# Antibody variants against the response regulator SirA

The target is the response regulator SirA from Actinomycetota: MKEIDARGLLCPLPIINLGKAMSQCESGDELLLHSDDPATQSDLNAWSRMTGNTVNPITATSFLIVKK

The starting antibody Fv, numbered sequentially along each chain, is: VH: EVQLLESGGGLVQPGGSLRLSCAASGFTFSSYYMSWVRQAPGKGLEWVSSILRGRDLTYYADSVKGRFTISRDNSKNTLYLQMNSLRAEDTAVYYCAREPDSDPDDPDGIAVWGQGTTVTVSS VL: QAVLTQPASLSASPGASASLTCTLRSGFNVRYSAIYWYQQKPGSPPQYLLRYSRDSYKQQGSGVPSRFSGSKDASANAGILLISGLQSEDEADYYCMIYDSNDQVFGGGTKLTVL

Backbone model:
């Protein structure tokens, strides 16, 4: 599984890095995003609505992403 | 072996303060997120607070915001909870918990709980 | 309104199966949640059983028998803990939990009785 470690980065950088990695993925692919910026969940929720990709919070700062 | 041992509980009057400690051993303490979870007598589990690896990312349940402060000393492998302005509804067993990591294949990265320390807030 | 709802009690016979539900409130979707399950016996702290997000992303707790498994019922918006081959030592309280942003949210717990 591909992982993106964006801890220490401020939003929107974790979402930008996620979007870049997702462009190289196929439908059904899974990624794990690590991000500790306080706005991460809110930005991921908005990103999920816009793109159709799913977001599963696993821990306080790790999120399982499944490409639509 | 991973161990978490809470201390500092006791009987206190409403409006009083207590400081809880949790001594951690058997793992790299600084690598894990830590939390406090409480359980009132005969009731369920209620998350209280979490702290990430460093000291500056802390989160609190609404019921304790502004009254409780979580902190950690990674050099002493110790988690703390400073509880101020205590109320009767804060009466509970307080558990120190190590949060699991995100790797489903890491058998050592699972959630771990301490034995708990009892706080009683009573007039 | 509680975020997670669990039935207060459930009874089942030794050797049977018990299906423990953890229902998410409207506004939450079980498809977007990793469901943590904990067992607590009287006088003891909770112990981690498992975490279930998807069949491809799940974790069994250390020493937890394979007769404990997680799943989801999307139509009921619920996480499921299945305990098969029930034994007397499975009599305990069971809690589900999810992350809501940085917050941990627990269900109210289910007391499982094995009779």
């Amino acid at each position: 599984m591909k992982e993106i470690d964006a801890r220490g980065l401020l939003c929107p950088l974790p979402i930008i890095n996620l979007g870049k990695a997702m462009s190289q993925c196929e439908s059904g692919d899974e990624l794990l995003l690590h991000s500790d910026d306080p706005a991460t969940q809110s930005d991921l929720n908005a990103w999920s609505r816009m793109t159709g990709n799913t977001v599963n919070p696993i821990t306080a700062t790790s999120f399982l992403i499944v490409k639509k | 072996e991973v161990q978490l041992l809470e201390s500092g509980g006791g009987l206190v009057q409403p409006g009083g303060s207590l400081r809880l400690s949790c001594a951690a051993s058997g793992f790299t303490f600084s690598s894990y997120y830590m939390s406090w979870v409480r359980q009132a007598p005969g009731k369920g589990l209620e998350w209280v607070s979490s702290i990430l690896r460093g000291r500056d990312l802390t989160y609190y349940a609404d019921s304790v915001k502004g009254r409780f402060t979580i902190s950690r000393d990674n050099s002493k492998n110790t988690l703390y909870l400073q509880m101020n302005s205590l109320r009767a509804e804060d009466t509970a067993v307080y558990y120190c918990a190590r949060e699991p990591d995100s790797d489903p294949d890491d058998p050592d990265g699972i959630a771990v709980w301490g034995q708990g320390t009892t706080v009683t807030v009573s007039s | 309104q509680a975020v997670l709802t669990q039935p207060a009690s459930l009874s089942a016979s030794p050797g049977a199966s018990a299906s423990l539900t953890c229902t998410l409130r409207s506004g939450f979707n079980v498809r977007y949640s990793a469901i943590y399950w904990y067992q607590q016996k009287p006088g003891s702290p909770p112990q981690y059983l498992l975490r279930y997000s998807r069949d491809s992303y799940k974790q069994q707790g250390s020493g937890v028998p394979s007769r404990f498994s997680g799943s989801k019922d999307a139509s009921a918006n619920a996480g499921i803990l299945l305990i098969s081959g029930l034994q007397s030592e499975d009599e305990a309280d069971y809690y589900c939990m999810i992350y809501d942003s940085n917050d941990q949210v627990f269900g109210g717990g289910t007391k499982l009785t094995v009779l």

All structures and binding effects here are computed predictions, not measurements.

1. In the starting design, heavy Y33 hydrogen-bonds to target T61, while light Y32 rests on target T54, light Y57 on target M1, I58 and L64, and light Y99 on target I58, T59 and A60. Does heavy Y33A with light Y32T, Y57W and Y99H give tighter, looser or unchanged binding? Far looser, by prediction, so the start remains the current lead. The variant has no reliable binding geometry. Replacing these tyrosines together probably disrupts much of the packing, but no single mutation can be blamed.

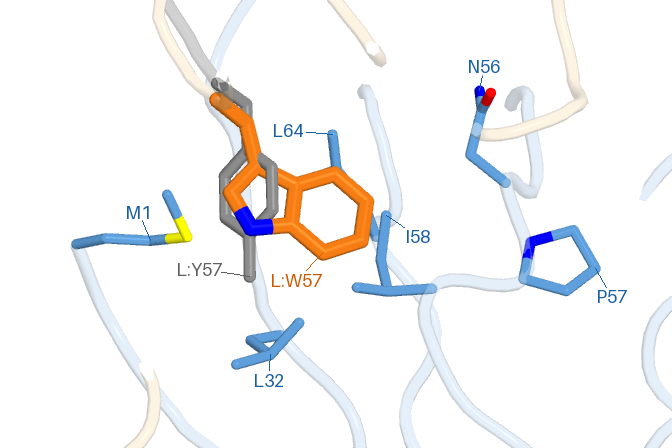
Light Y57W is overlaid on the earlier pose near target M1, I58 and L64, with the old side chain gray, the new one orange and target residues blue. These views use one predicted model apiece and draw its polar contacts as dashes; only those that persist from model to model count as bonds in the text.

2. Light S33 makes a backbone hydrogen bond with target N56, and light S56 hydrogen-bonds to target E30. Is binding enhanced by light S33H and S56H? No, predicted binding is greatly diminished, and the antibody's placement becomes uncertain. Histidine may be too bulky for one or both of these serine sites.

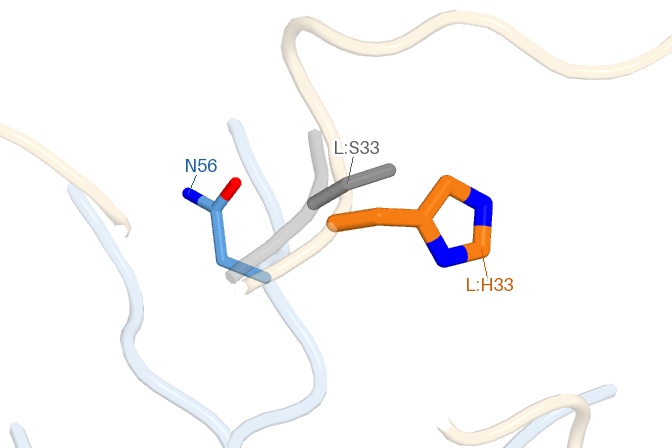
Light S33H is shown beside target N56.

3. Light Y32 touches target T54, light S56 bonds to target E30, light Y57 covers target M1, I58 and L64, and light N102 bonds to the backbone of target A60. If light Y32I, S56R, Y57R and N102D were the only differences from the current lead, would binding remain the same? No, it is predicted to fall sharply. No dependable complex emerges, though a charged arginine facing the hydrophobic patch beneath light Y57 is one plausible cost.

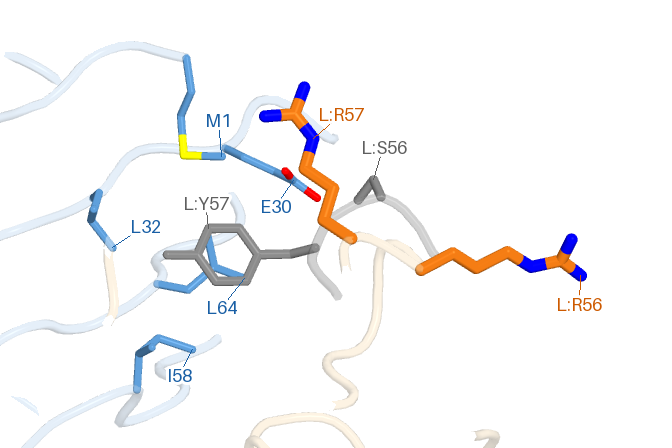
Light Y57R and S56R are overlaid on the earlier pose near target E30, I58 and L64.

4. Light R51, in the framework, lies against target I58, and light S53 in CDR-L2 hydrogen-bonds to target N56. What is the verdict on light R51L with S53G: tighter, looser or the same? Much looser in the prediction, with no trustworthy contacts to inspect. Glycine lacks the serine hydroxyl and may make the loop more flexible, while leucine may not reach as far as arginine.

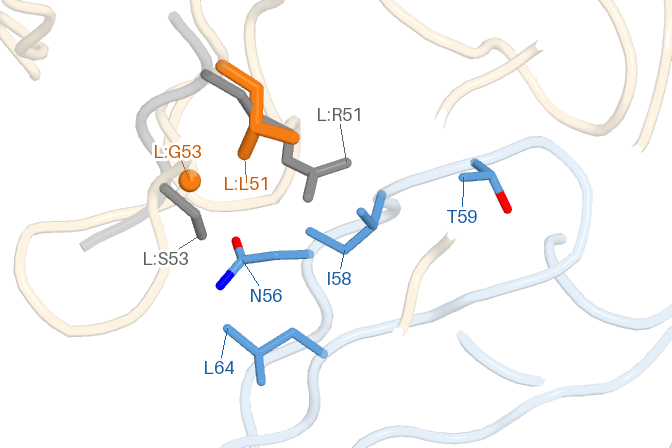
Light S53G and R51L are shown with target N56 and I58.

5. Heavy R53 in CDR-H2 sits near the like charge of target R7, and light Y32 in CDR-L1 leans on target T54. Do heavy R53N and light Y32Q enhance binding? No, computed binding is far weaker, and the binding mode is unresolved. Any relief of charge repulsion may be outweighed by losing the aromatic ring, although the two effects are not separated.

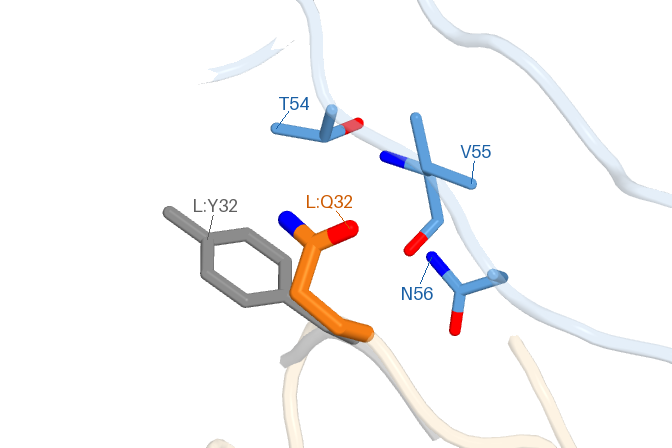
Light Y32Q is overlaid on the earlier pose beside target T54, V55 and N56.

6. Heavy Y33 in CDR-H1 both presses against and hydrogen-bonds to T61, in a target loop. With heavy Y33L as the only mutation, would binding stay the same? No, it is expected to decrease. Leucine only grazes target A60 and T61, and the backbone bond between light R31 and target N56 disappears. This suggests that a purely aliphatic side chain is a poor partner for the threonine.

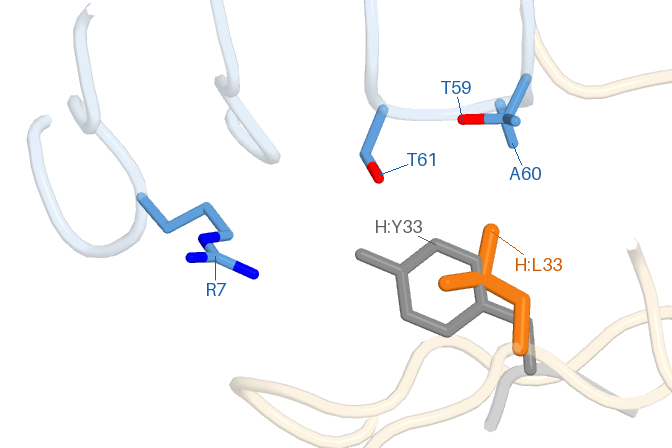
Heavy Y33L is shown with target A60 and T61.

7. Heavy Y33H replaces the same tyrosine, the partner of target T61. Is binding tighter, looser or the same? Tighter, the prediction says, and this variant becomes the current lead. Histidine keeps both the hydrogen bond and the packing with target T61, so a polar ring seems to suit the site. The contacts do not explain its advantage over tyrosine.

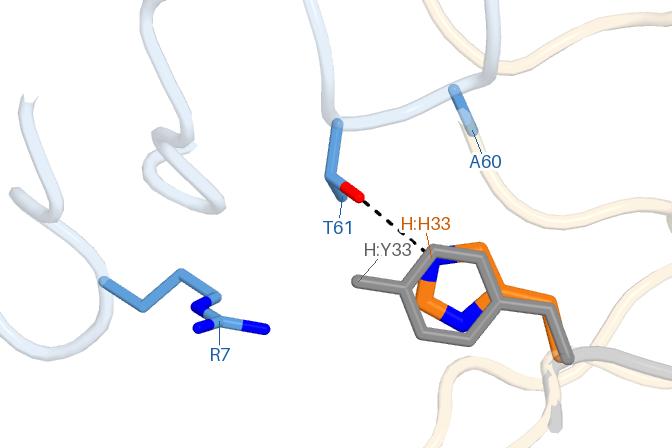
Heavy Y33H is shown with target R7, A60 and T61.

8. In the current lead, heavy L52 contacts target T61, light Y32 target T54, light Y99 target I58 through A60, and light S101 target Q41. Is binding enhanced by heavy L52A with light Y32F, Y99W and S101D? No, it is predicted to be greatly diminished, and no clear arrangement is found. Keeping rings at light 32 and 99 is not enough here. Tryptophan's bulk, the shortened heavy side chain or the added charge could each contribute.

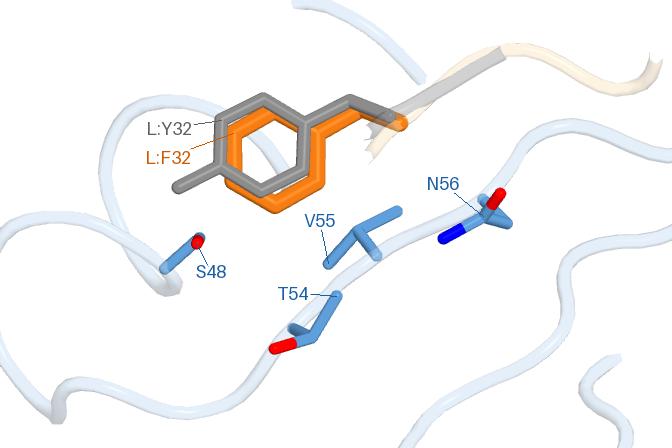
Light Y32F is overlaid on the earlier pose near target T54 and N56.

9. Light R54 forms a salt bridge with target E30 and lies across target L64 and V66, while light Y99 covers target I58 through A60. Would binding hold steady with only light R54E and Y99N? No, modelled binding drops steeply, leaving the contacts uncertain. Glutamate would probably repel target E30, and asparagine offers much less packing surface than tyrosine.

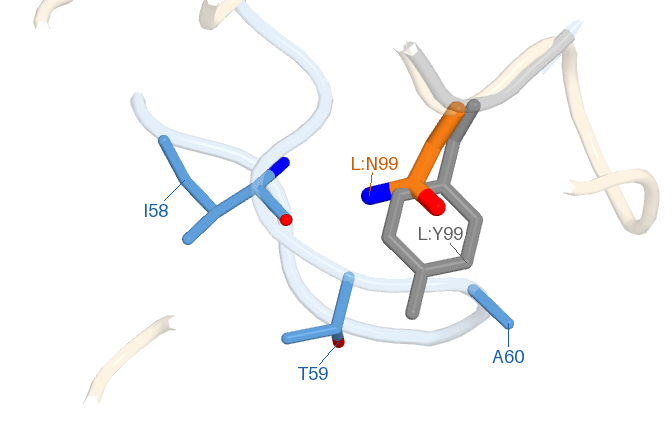
Light Y99N is overlaid on the earlier pose beside target I58, T59 and A60.

10. Heavy D103 in CDR-H3 has no consistent target partner, and light N102 in CDR-L3 hydrogen-bonds to the backbone of target A60. Do heavy D103Y and light N102F tighten binding, loosen it or leave it alone? They tighten predicted binding, and both join the current lead. Heavy Y103 meets target E3, and light F102 settles against target P38 and A60. The added aromatic packing apparently outweighs the losses, which include the contacts of light S53 with target N56, light R54 with target L64 and light Y99 with target I58. Neither mutation can take sole credit.

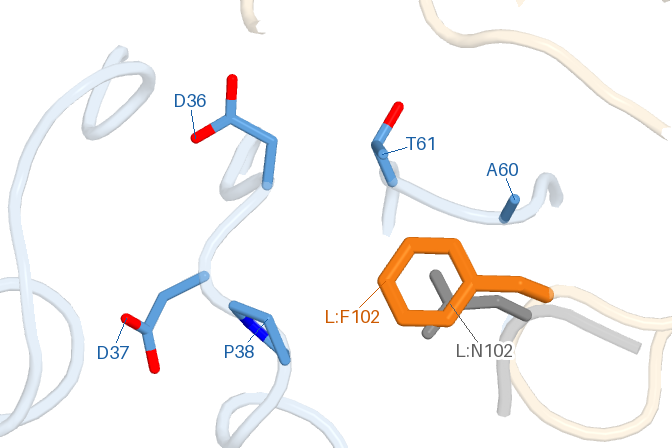
Light N102F is shown with target P38, A60 and T61.

11. Light Y36 hydrogen-bonds to the backbone of target I58, and light Y99 now rests on target T59 and A60. Does the light Y36W and Y99H variant bind more strongly? No, its expected binding is far weaker, and it cannot be placed with confidence. Tryptophan lacks the hydroxyl that probably reaches the target backbone, and histidine may cover the loop less well.

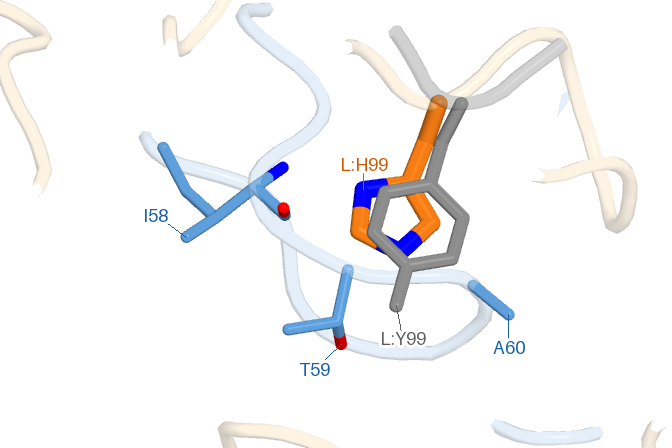
Light Y99H is shown with target I58, T59 and A60.

12. Heavy S102 skims target L32, H34, I58, T59 and S62. Light R51 contacts target I58, light Y99 target T59 and A60, and light F102 target P38 and A60. Would binding be unchanged by heavy S102H with light R51V, Y99I and F102I? No, a large decrease is predicted, with no reliable structure. Short branched side chains may fail to replace the rings and the long arginine, and histidine may crowd its site.

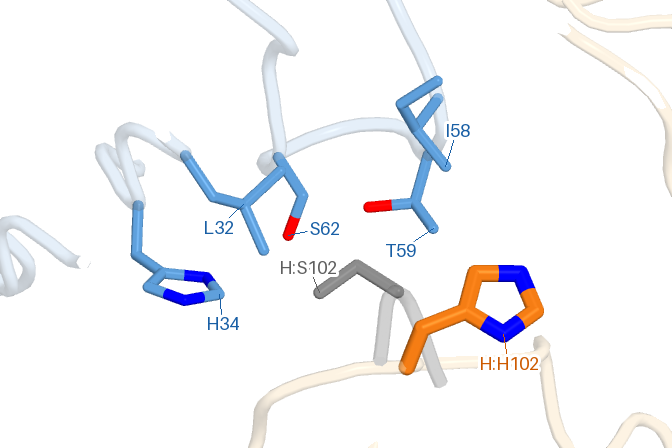
Heavy S102H is shown among target L32, H34, I58 and S62.

13. Heavy L57 in CDR-H2 makes only glancing contact with target D36 and P38. What is the verdict on heavy L57A: tighter, looser or the same? Tighter, as computed, so the mutation is carried forward. Alanine has no lasting target contact, and heavy R55 loses its hydrogen bond and packing with target G8. The contacts do not account for the gain.

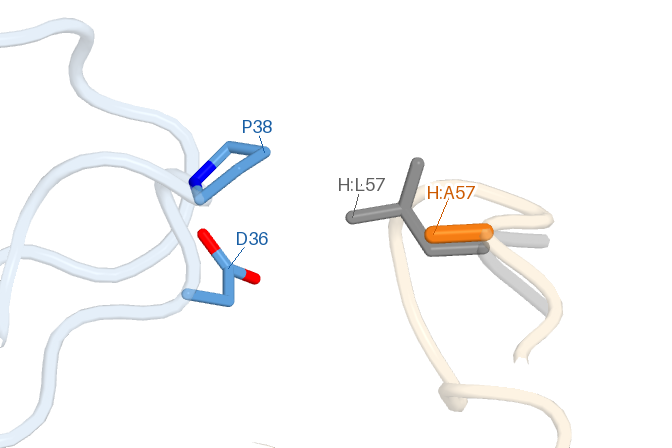
Heavy L57A is shown near target D36 and P38.

14. Heavy H33 bonds to target T61, heavy S102 brushes target S62 and nearby residues, heavy P104 grazes target E3, and light R51 lies on target I58. Is binding enhanced by heavy H33Y, S102T and P104H with light R51Y? Yes, it is predicted to be, and all four enter the current lead. Heavy T102 hydrogen-bonds to and nestles against target S62. Heavy Y33 and light Y51 keep their predecessors' contacts, while heavy H104 finds no stable partner. Light S101 gains a backbone hydrogen bond with target Q41, and heavy L52 leaves target T61. The new hydrogen bonds may help, but no mutation is isolated, including the return to tyrosine.

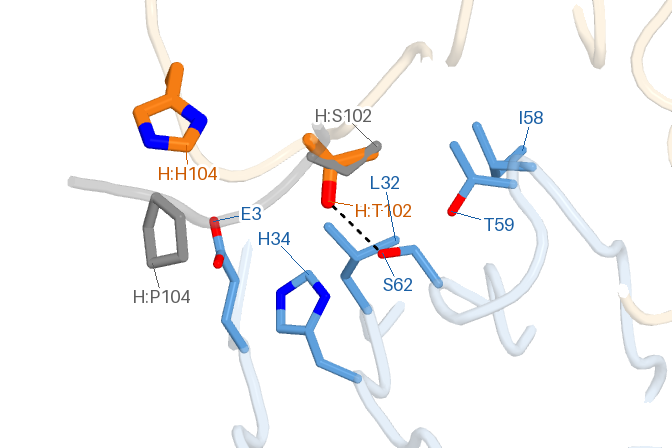
Heavy S102T and P104H are shown with target E3, H34 and S62.

15. Heavy T102 holds target S62 through packing and a hydrogen bond. If heavy T102Y were the only difference from the current lead, would binding remain the same? No, it is predicted to decrease, so threonine stays. Tyrosine lies against target I58 and T59 instead. Light F102 gains contact with target T61, but heavy Y103 loses a hydrogen bond to target R7. The larger ring probably shifts CDR-H3 away from its polar partners.

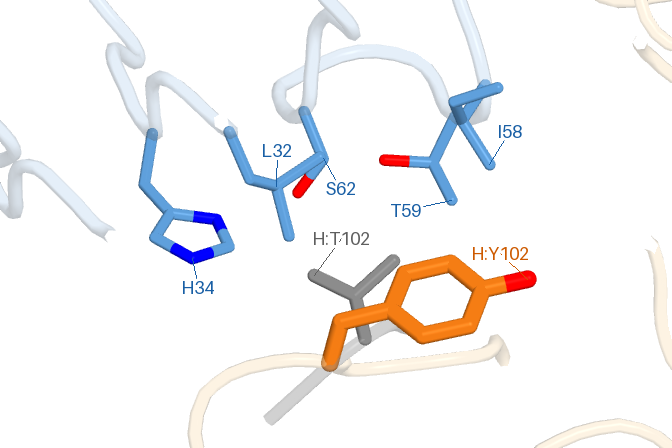
Heavy T102Y is shown with target I58, T59 and S62.

The design from step 14 ranks best, with predicted binding far stronger than the start's. It carries heavy L57A, S102T, D103Y and P104H, plus light R51Y and N102F.

Its sequence is: VH: EVQLLESGGGLVQPGGSLRLSCAASGFTFSSYYMSWVRQAPGKGLEWVSSILRGRDATYYADSVKGRFTISRDNSKNTLYLQMNSLRAEDTAVYYCAREPDTYHDDPDGIAVWGQGTTVTVSS VL: QAVLTQPASLSASPGASASLTCTLRSGFNVRYSAIYWYQQKPGSPPQYLLYYSRDSYKQQGSGVPSRFSGSKDASANAGILLISGLQSEDEADYYCMIYDSFDQVFGGGTKLTVL

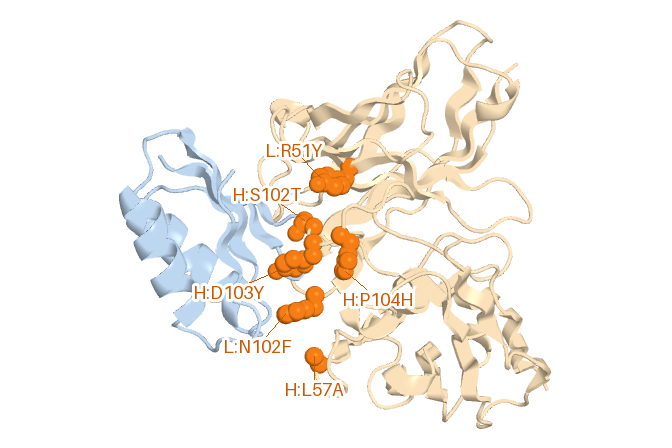
The whole final complex has the target in pale blue and the antibody in pale orange, with side chains that differ from the start as orange spheres.

Against SirA, the predictions favor aromatic side chains around the target loop from I58 to T61. Light A34, Y51 and Y57 surround target I58, and light Y36 bonds to its backbone. Light Y99 covers target T59 and A60, light F102 spans target P38 and A60, and light Y32 rests farther along on target T54. At target E30, the favored design offers a positive charge from light R54 and a hydrogen bond from light S56. These light-chain preferences rest on modelled contacts and combined mutations, so each is tentative.

On the heavy chain, single mutations favor a hydrogen-bonding ring, histidine or tyrosine, over leucine at position 33, alanine over leucine at 57, and threonine over tyrosine at 102. In the best design, heavy Y103 also hydrogen-bonds to target D5, R7 and H34. The predictions argue against combinations that replace the light chain's interface tyrosines, enlarge its contact serines or put a negative charge opposite target E30.